The target was 6,7-dimethyl-8-ribityllumazine synthase from a Gemmatimonadota bacterium.

Target sequence: MVTGQLERSARERLLEAGLGTESITALYVPGAWDLPQAAMTIADTDRYDVIIAIGCVIRGETAHFDYVAGHASDGLGRVALKVGIPIVFGVLTTDDADQAIARADPNGANKGAEFAEAALEMITLYESHGDDQES

Starting antibody Fv (VH and VL, each numbered sequentially): VH: QVQLVQSGAEVKKPGASVKVSCKGSGYNRRLRFVHWVRQAPGQRLEWIGEIDAKPLKTKYNQKFKGRVTLTVDISASTAYMELSSLRSEDTAVYYCARSRLLGYLSIWGQGTLVTVSS VL: DVVMTQSPLSLPVTPGEPASISCRSSQSLRFSRTYDFLNWYLQKPGQSPQLLIYGASNRASGVPDRFSGSGSGTDFTLKISRVEAEDVGVYYCMQARQYPRTFGQGTKVEIK

In silico complex, binder last:
């Protein structure tokens, strides 16, 4: 499954960066439509420093793709602006399964690792520029 | 400006325990971690451990296995390091320091000399 | 444990001249494409250590711009473009990538 490969690649990159397994929590939702609400709820717990929202939306033979992909993208963007930690958009939106597989391929584009890399970079950004808030 | 003020110098016999306090170490979302670092005479800095008050988590240098305990009293804004079964080689200046998430020690206490002698 | 190796261990300098200190780690300190877990501290005579550089190249607040850090992975450098009398003391590198955190041996900078 594409999302499973994305998750494995992201997890592997985080471990490579020196995070312990106890620092990585995986939570699963029914689909990409559910990512914005889940991300907001998880961010509101104040237990995490970054969220990587992983998903895959493949264009099918129906118009449903545009609604799900659009909601995931716009919804995660709105949540990211509202919460105090970074949210990485790790949702693939592709025309077919072959494109999604290629992007997730750890020997190719390895997008899961790129999502983790973005998460690491956003952590460092928030670290240095969060000083303006009162303690 | 955050300031860390440590308790005064201590003289202990081998086998005793010492508890060093570090005031100014309460909860701070930006300076989450309190670290303890020691420096024996003429030696390099040596990391002892760290404590995160929320959620409460500790990490210890295994060199001190079972002999060190880190605690924090959030209401008193004070962290503590207790080192037991003291040996003469534990003679050192003990520092507390605070870090952000990425572990660089941005604020340091003045240090506490602990002397272990017969 | 990650071994941190500094060179030189003693660095006599003339005020106004540049100084350079090397730090090498036994393992990569990379966190991200833009951050390494390498920090530099100065311990002036009789004082607590103070942070100079974090993440290999970021100056801490209040640190003069004559101090700069560079490097990545396993090889790092601290430079002082024009040494001043107040810069004397022992400089330590530290890694914060793995537990336990570990420091270099220190480099004693002193005026000739």
């Amino acid at each position: 499954m594409v999302t499973g490969q994305l998750e494995r690649s992201a997890r592997e990159r985080l471990l490579e960066a020196g995070l312990g397994t106890e620092s990585i929590t995986a939570l699963y939702v029914p689909g990409a439509w559910d990512l914005p609400q889940a991300a907001m709820t998880i961010a509101d717990t104040d237990r995490y420093d970054v969220i990587i929202a992983i998903g895959c939306v493949i264009r099918g033979e129906t118009a449903h793709f545009d609604y799900v992909a659009g909601h995931a993208s716009d919804g995660l963007g709105r949540v990211a602006l509202k919460v105090g930690i970074p949210i990485v958009f790790g949702v693939l939106t592709t025309d077919d399964a072959d494109q999604a597989i290629a992007r997730a391929d750890p020997n190719g584009a390895n997008k899961g690792a790129e999502f983790a890399e973005a998460a690491l970079e956003m952590i460092t950004l928030y670290e240095s520029h969060g000083d303006d808030q009162e303690s | 400006q955050v300031q860390l003020v440590q308790s005064g110098a201590e003289v202990k016999k081998p086998g005793a325990s010492v508890k060093v306090s570090c005031k100014g170490s309460g909860y701070n979302r930006r300076l989450r971690f309190v670290h303890w670092v020691r420096q024996a005479p003429g030696q390099r800095l040596e990391w002892i451990g760290e404590i995160d008050a929320k959620p409460l988590k500790t990490k210890y240098n295994q060199k001190f296995k079972g002999r060190v305990t880190l605690t924090v009293d959030i209401s008193a804004s004070t962290a503590y390091m207790e080192l037991s079964s003291l040996r003469s080689e534990d003679t050192a200046v003990y520092y507390c320091a605070r870090s952000r998430l990425l572990g660089y020690l941005s604020i340091w206490g003045q240090g506490t000399l602990v002397t272990v002698s017969s | 444990d990650v071994v941190m190796t500094q060179s030189p261990l003693s660095l006599p300098v003339t005020p106004g001249e540049p100084a350079s200190i090397s730090c090498r780690s036994s393992q990569s300190l990379r966190f991200s494409r833009t951050y390494d877990f390498l920090n530099w501290y100065l311990q002036k005579p009789g004082q607590s250590p103070q942070l100079l550089i974090y993440g290999a190249s970021n100056r801490a607040s209040g640190v003069p711009d004559r101090f700069s850090g560079s490097g990545s992975g396993t090889d790092f450098t601290l430079k002082i473009s024009r040494v001043e009398a107040e810069d004397v003391g022992v400089y330590y590198c530290m890694q914060a990538r793995q537990y336990p955190r570990t420091f270099g041996q220190g480099t004693k900078v002193e005026i000739k």

Every structure and every effect on binding described here was a computational prediction, not a measurement.

## Mutant 1: VL Arg33Leu

With VL Arg33Leu applied, predicted binding to the target was reduced. The arginine had formed salt bridges with target Glu117 and Glu121, which leucine cannot make. That loss probably mattered, although the mutant could not be placed reliably. The starting Fv remained the working design.

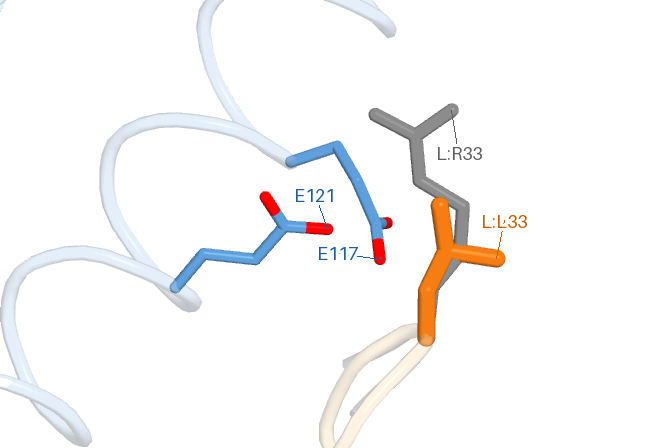
VL Arg33Leu, with the old side chain in gray, the new one in orange, and target Glu117 and Glu121 in blue. Only one of the repeated predictions is pictured each time, with dashes for its possible hydrogen bonds; the text goes by what most predictions agree on, which may be fewer bonds.

## Mutant 2: VH Arg32His + VL Ser32Lys

With VH Arg32His + VL Ser32Lys, the modelled association deteriorated sharply. VH Arg32 had made a salt bridge with target Asp49, and VL Ser32 had rested against target Leu120. No dependable pose emerged. A mostly neutral histidine may have broken the bridge, lysine may have crowded the target helix, or both.

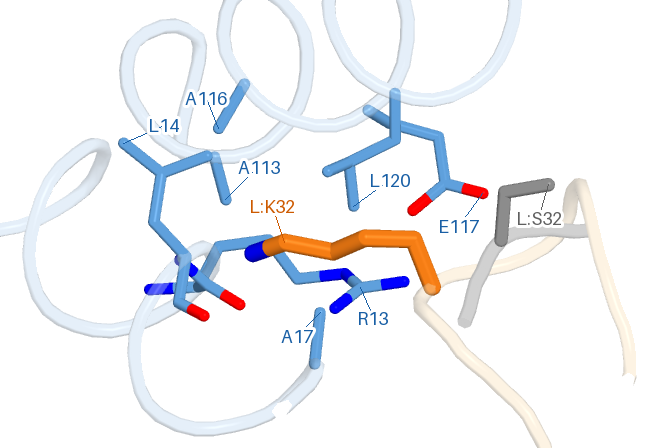
VL Ser32Lys, overlaid on the earlier design's pose near target Arg13, Glu117 and Leu120.

## Mutant 3: VL Phe31Leu + VL Ser32Tyr

Under VL Phe31Leu + VL Ser32Tyr, the interface was predicted to become much weaker. In CDR-L1, Phe31 had covered target Ala17, Leu120 and Thr124, with Ser32 also against Leu120. The mutant's placement was uncertain, so reduced hydrophobic cover and crowding by tyrosine were only possible explanations.

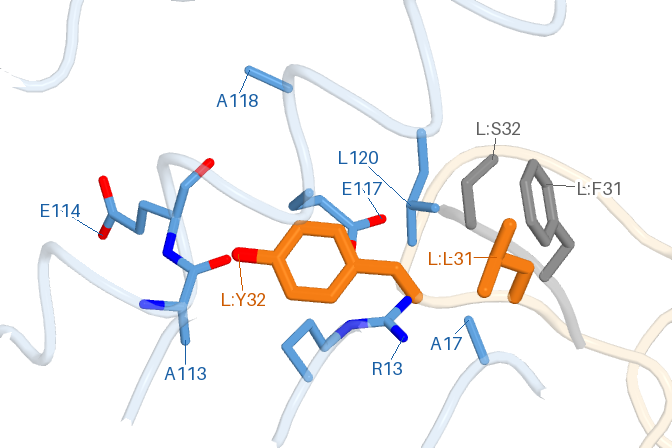
VL Phe31Leu + VL Ser32Tyr, overlaid on the earlier design's pose near target Arg13, Ala17, Glu117 and Leu120.

## Mutant 4: VH Tyr104Trp

With VH Tyr104Trp applied, computed binding was enhanced. The CDR-H3 tyrosine had only grazed target Glu127, whereas tryptophan lay against it, presumably helped by its broader ring. Elsewhere, VH Val2 gained contact with target Gln133, and VH Leu31 with target Asp132. This mutant became the working design.

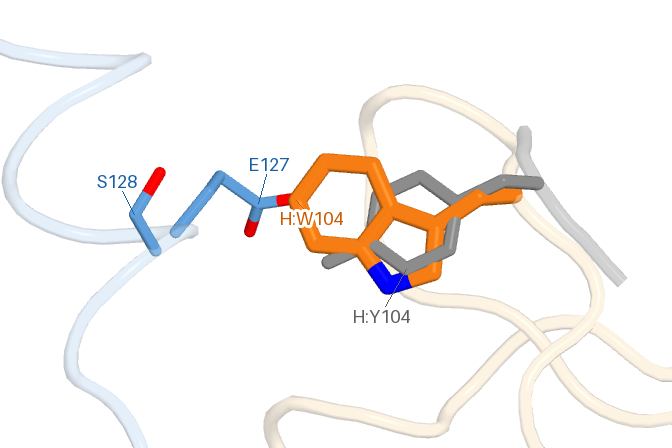
VH Tyr104Trp beside target Glu127 and Ser128.

## Mutant 5: VH Arg32Gly + VH Leu102Gln

With VH Arg32Gly + VH Leu102Gln, the predicted association worsened greatly, and no trustworthy pose was found. Glycine removed the side chain that had paired with target Asp49. Glutamine put a polar amide where CDR-H3 Leu102 had nestled against target Ile123, Thr124 and Glu127. Either change could have been responsible.

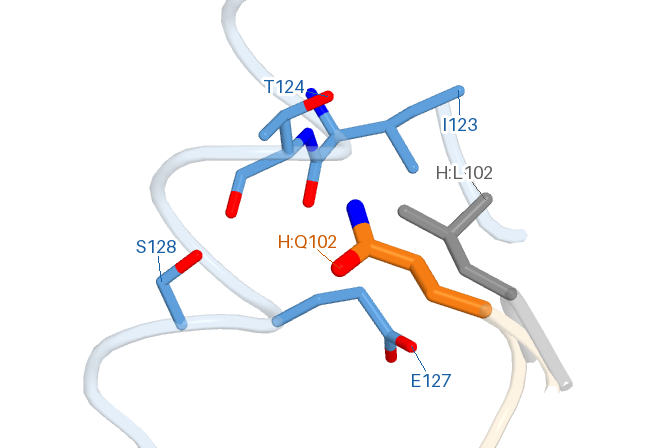
VH Leu102Gln, overlaid on the earlier design's pose near target Ile123, Thr124, Glu127 and Ser128.

## Mutant 6: VH Tyr27His + VL Arg97Lys

Under VH Tyr27His + VL Arg97Lys, the modelled interface became stronger. In CDR-L3, lysine kept arginine's hydrogen bond to the target Glu16 backbone and added packing against Ala17 and Gly18. VH Tyr27 had merely brushed target Glu134, and histidine made no lasting contact. VH Arg30 gained a hydrogen bond to the target His129 backbone, while VH Val2 left target Gln133. The lysine's closer fit was a plausible cause, but neither mutation was tested alone. Both entered the working design.

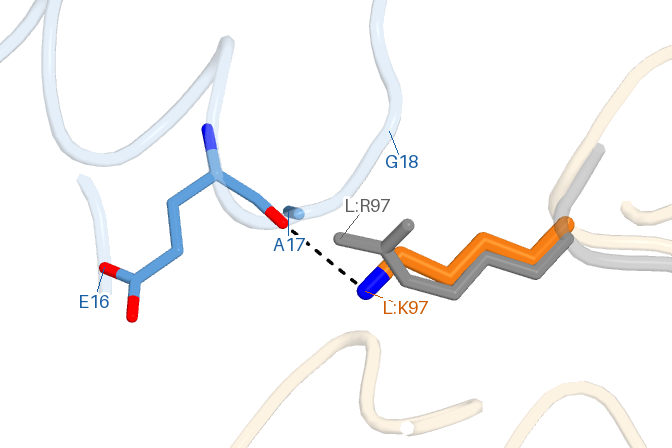
VL Arg97Lys beside target Glu16, Ala17 and Gly18.

## Mutant 7: VH Leu31Glu + VH Leu101Lys

With VH Leu31Glu + VH Leu101Lys applied, binding was expected to fall. Glutamate lost VH Leu31's contact with target Asp132, perhaps through charge repulsion. VH Lys101 formed a salt bridge with target Asp49 but stopped packing against Glu127. Meanwhile VH Arg32 lost its own bridge to Asp49, so one ion pair merely replaced another. Contacts with target Asp46 and His129 also disappeared, and neither mutation was kept.

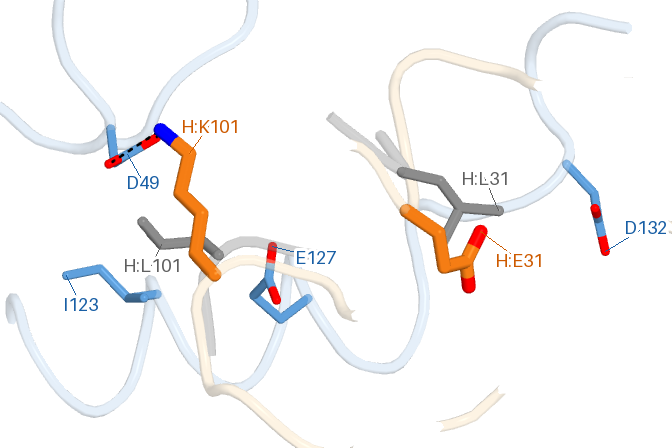
VH Leu31Glu + VH Leu101Lys with target Asp49, Ile123, Glu127 and Asp132.

## Mutant 8: VH Ala53Glu + VL Phe37Leu

With VH Ala53Glu + VL Phe37Leu, the computed association improved. VH position 53, in CDR-H2, had no stable target contact before or after, and both residues at VL position 37 only skimmed target Ala17. Direct contacts therefore did not explain the gain. The loops may have settled differently, since VH Leu102 and VL Phe31 picked up target Thr124, and VL Ser32 reached target Glu121. Both mutations joined the working design.

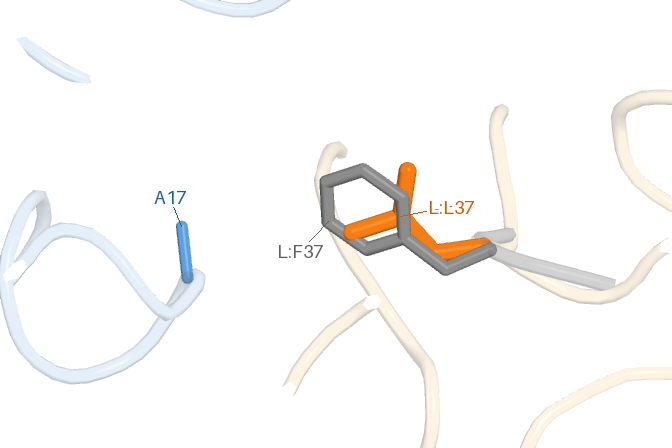
VL Phe37Leu beside target Ala17.

## Mutant 9: VH Leu101Tyr + VH Ser106Asp

Under VH Leu101Tyr + VH Ser106Asp, the predicted interface became far weaker. In CDR-H3, Ser106 had hydrogen-bonded to target Asp132, but aspartate lost the contact, plausibly repelled by the like charge. Tyrosine still touched target Asp49 and kept the backbone hydrogen bond to Glu127, though not the packing there. VH Arg30 and Arg100 also lost their bonds to target His129. The pair was dropped.

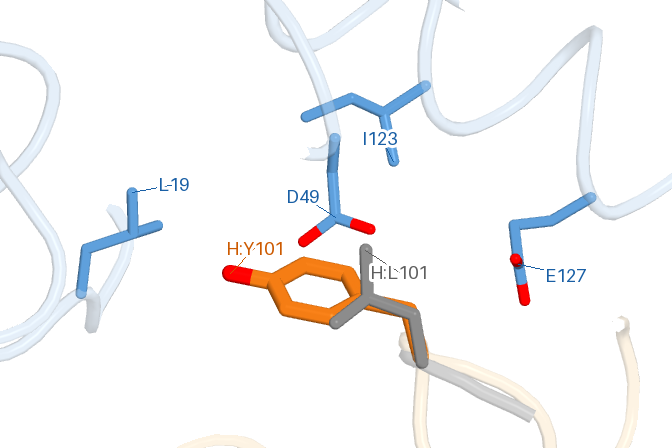
VH Leu101Tyr with target Leu19, Asp49, Ile123 and Glu127.

## Mutant 10: VH Leu102Phe

With VH Leu102Phe applied, modelled binding was greatly reduced. Phenylalanine still met target Ile123, Thr124 and Glu127, but its backbone no longer bonded to Glu127. VL Phe31 lost target Ile123 and Thr124 and touched Leu19 instead, suggesting that the larger ring had displaced it from their shared patch. Leucine stayed in the working design.

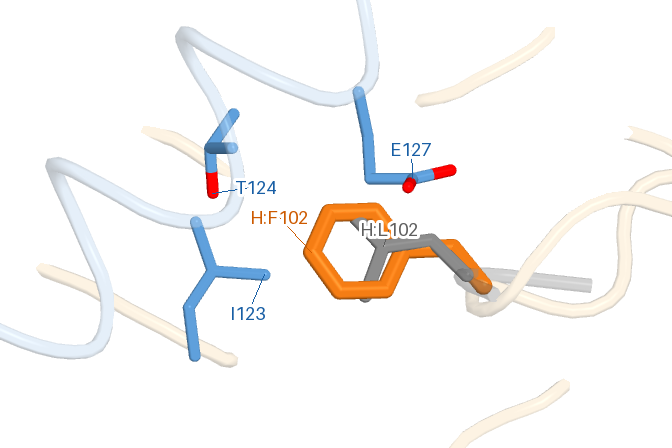
VH Leu102Phe beside target Ile123, Thr124 and Glu127.

## Mutant 11: VL Ser32Tyr

With VL Ser32Tyr, the association was predicted to deteriorate severely. Tyrosine kept serine's contacts with target Leu120 and Glu121 and added Glu117. However, VH contacts were rearranged: some formed with target Glu22, Arg47 and Tyr126, while VH Arg30 and Arg100 lost hydrogen bonds to target His129 and Glu127, respectively, and VH Leu102 left target Thr124. The extra bulk may have shifted the whole Fv. Serine was retained.

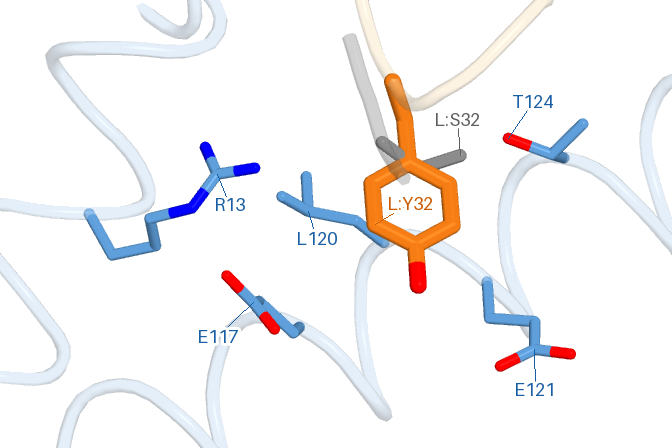
VL Ser32Tyr with target Arg13, Glu117, Leu120, Glu121 and Thr124.

## Mutant 12: VH Asn28Val + VL Tyr35Glu

Under VH Asn28Val + VL Tyr35Glu, the computed interface became much weaker. In CDR-H1, Asn28 had hydrogen-bonded to the backbone of target Asp132 and Glu134. Valine, lacking the side-chain amide, made no persistent contact, and other VH contacts with target His129 and Asp132 vanished too. VL Glu35 still touched target Thr124 but brought negative charge to an acidic helix. Either mutation could have done the damage, and neither was kept.

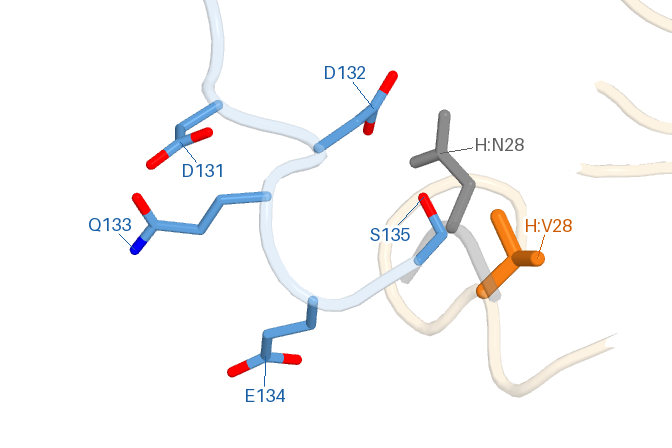
VH Asn28Val beside target Asp131 through Ser135.

## Mutant 13: VH Lys59Tyr + VL Ser32Arg

With VH Lys59Tyr + VL Ser32Arg applied, predicted binding fell steeply. Tyrosine could not replace the salt bridge from CDR-H2 Lys59 to target Glu22, and arginine added bulk where serine had fitted against target Leu120 and Glu121. Without a reliable pose, both explanations remained tentative.

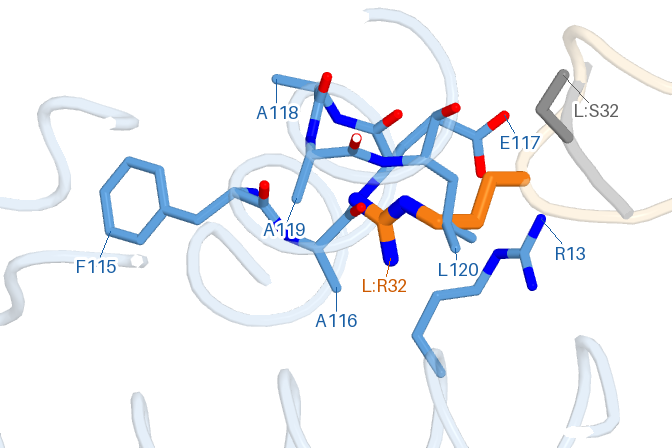
VL Ser32Arg, overlaid on the earlier design's pose near target Arg13, Ala116, Glu117 and Leu120.

## Mutant 14: VL Arg33His + VL Tyr54Phe

With VL Arg33His + VL Tyr54Phe, the modelled association deteriorated. VL His33 made hydrogen bonds to target Glu117 and Glu121 but lacked arginine's salt bridge to Glu117. VL position 54, in the framework, hardly reached target Ser128 with either ring. VH Leu102 and VL Phe31 both lost target Thr124. The missing charge was a likely cause, in line with mutant 1, and the working design was unchanged.

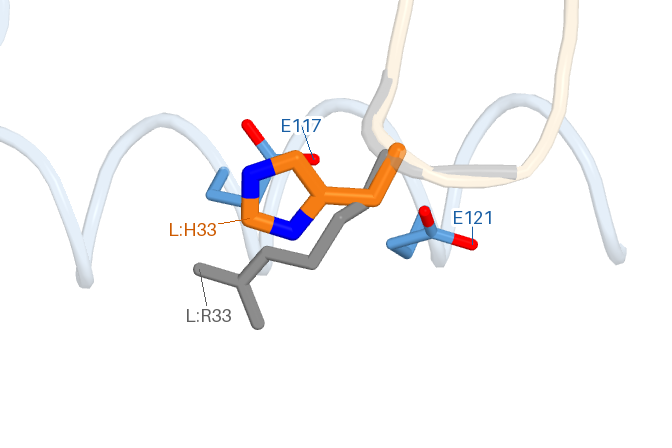
VL Arg33His beside target Glu117 and Glu121.

## Mutant 15: VH Leu102Phe + VL Leu37Met

Under VH Leu102Phe + VL Leu37Met, the interface was expected to become far weaker. Methionine lost the marginal contact with target Ala17. Phenylalanine kept its backbone hydrogen bond to target Glu127 this time, yet VL Phe31 again traded target Ile123 and Thr124 for Leu19. Crowding thus fitted both VH Phe102 mutants better than a lost hydrogen bond did. The pair was not carried forward.

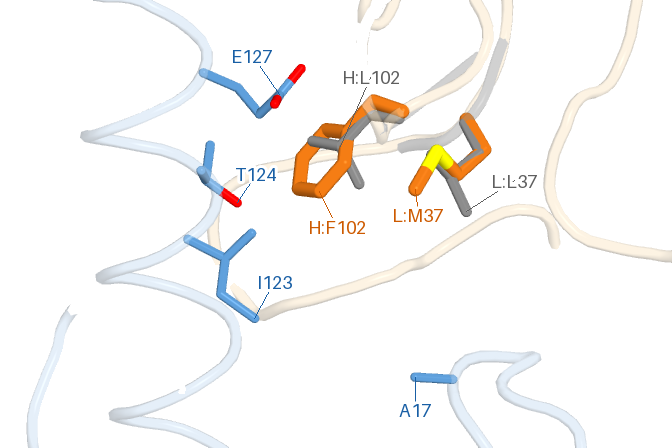
VH Leu102Phe + VL Leu37Met with target Ala17, Ile123, Thr124 and Glu127.

## The final design

Mutant 8 ranked highest, with predicted binding far better than that of the starting Fv. It carried VH Tyr27His + VH Ala53Glu + VH Tyr104Trp + VL Phe37Leu + VL Arg97Lys, and its interface was modelled with confidence.

Final sequence: VH: QVQLVQSGAEVKKPGASVKVSCKGSGHNRRLRFVHWVRQAPGQRLEWIGEIDEKPLKTKYNQKFKGRVTLTVDISASTAYMELSSLRSEDTAVYYCARSRLLGWLSIWGQGTLVTVSS VL: DVVMTQSPLSLPVTPGEPASISCRSSQSLRFSRTYDLLNWYLQKPGQSPQLLIYGASNRASGVPDRFSGSGSGTDFTLKISRVEAEDVGVYYCMQAKQYPRTFGQGTKVEIK

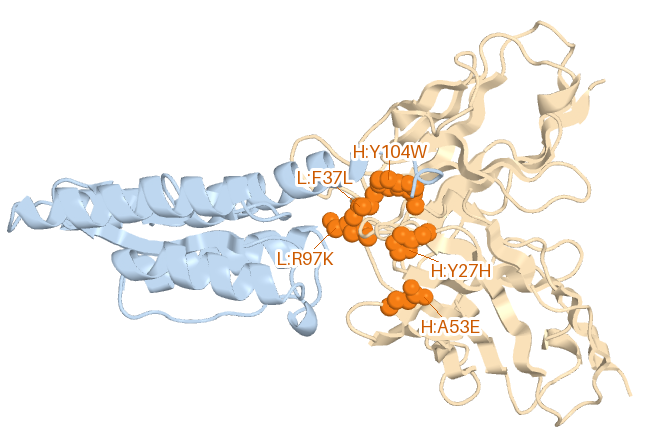
The whole final complex, with the target in pale blue, the binder in pale orange, and side chains that differ from the start as orange spheres.

## What the predictions favored

The predictions favored a closely fitted hydrophobic center, with VL Phe31 and VH Leu102 sharing target Ile123 and Thr124, and a small serine at VL position 32 against target Leu120. Beside them, tryptophan at VH position 104 suited target Glu127 and was the only improvement traced to a single mutation.

Around that center, they favored positive charges facing the target's acids: VL Arg33 at Glu117, VH Arg32 at Asp49, VH Lys59 at Glu22 and VH Arg100 at Asp132. The neutral polar residues VH Asn28 and Ser106 hydrogen-bonded to the target's acidic tail, and VL Lys97 fitted against target Glu16 through Gly18. Most of these preferences rested on paired mutations or modelled contacts alone.

The clearest things to avoid were extra bulk at VL position 32, phenylalanine at VH position 102 and loss of the charge at VL position 33. Paired mutants also argued against acidic side chains facing target Asp132 or Thr124. A new local contact did not improve predicted binding when the established ones around it gave way.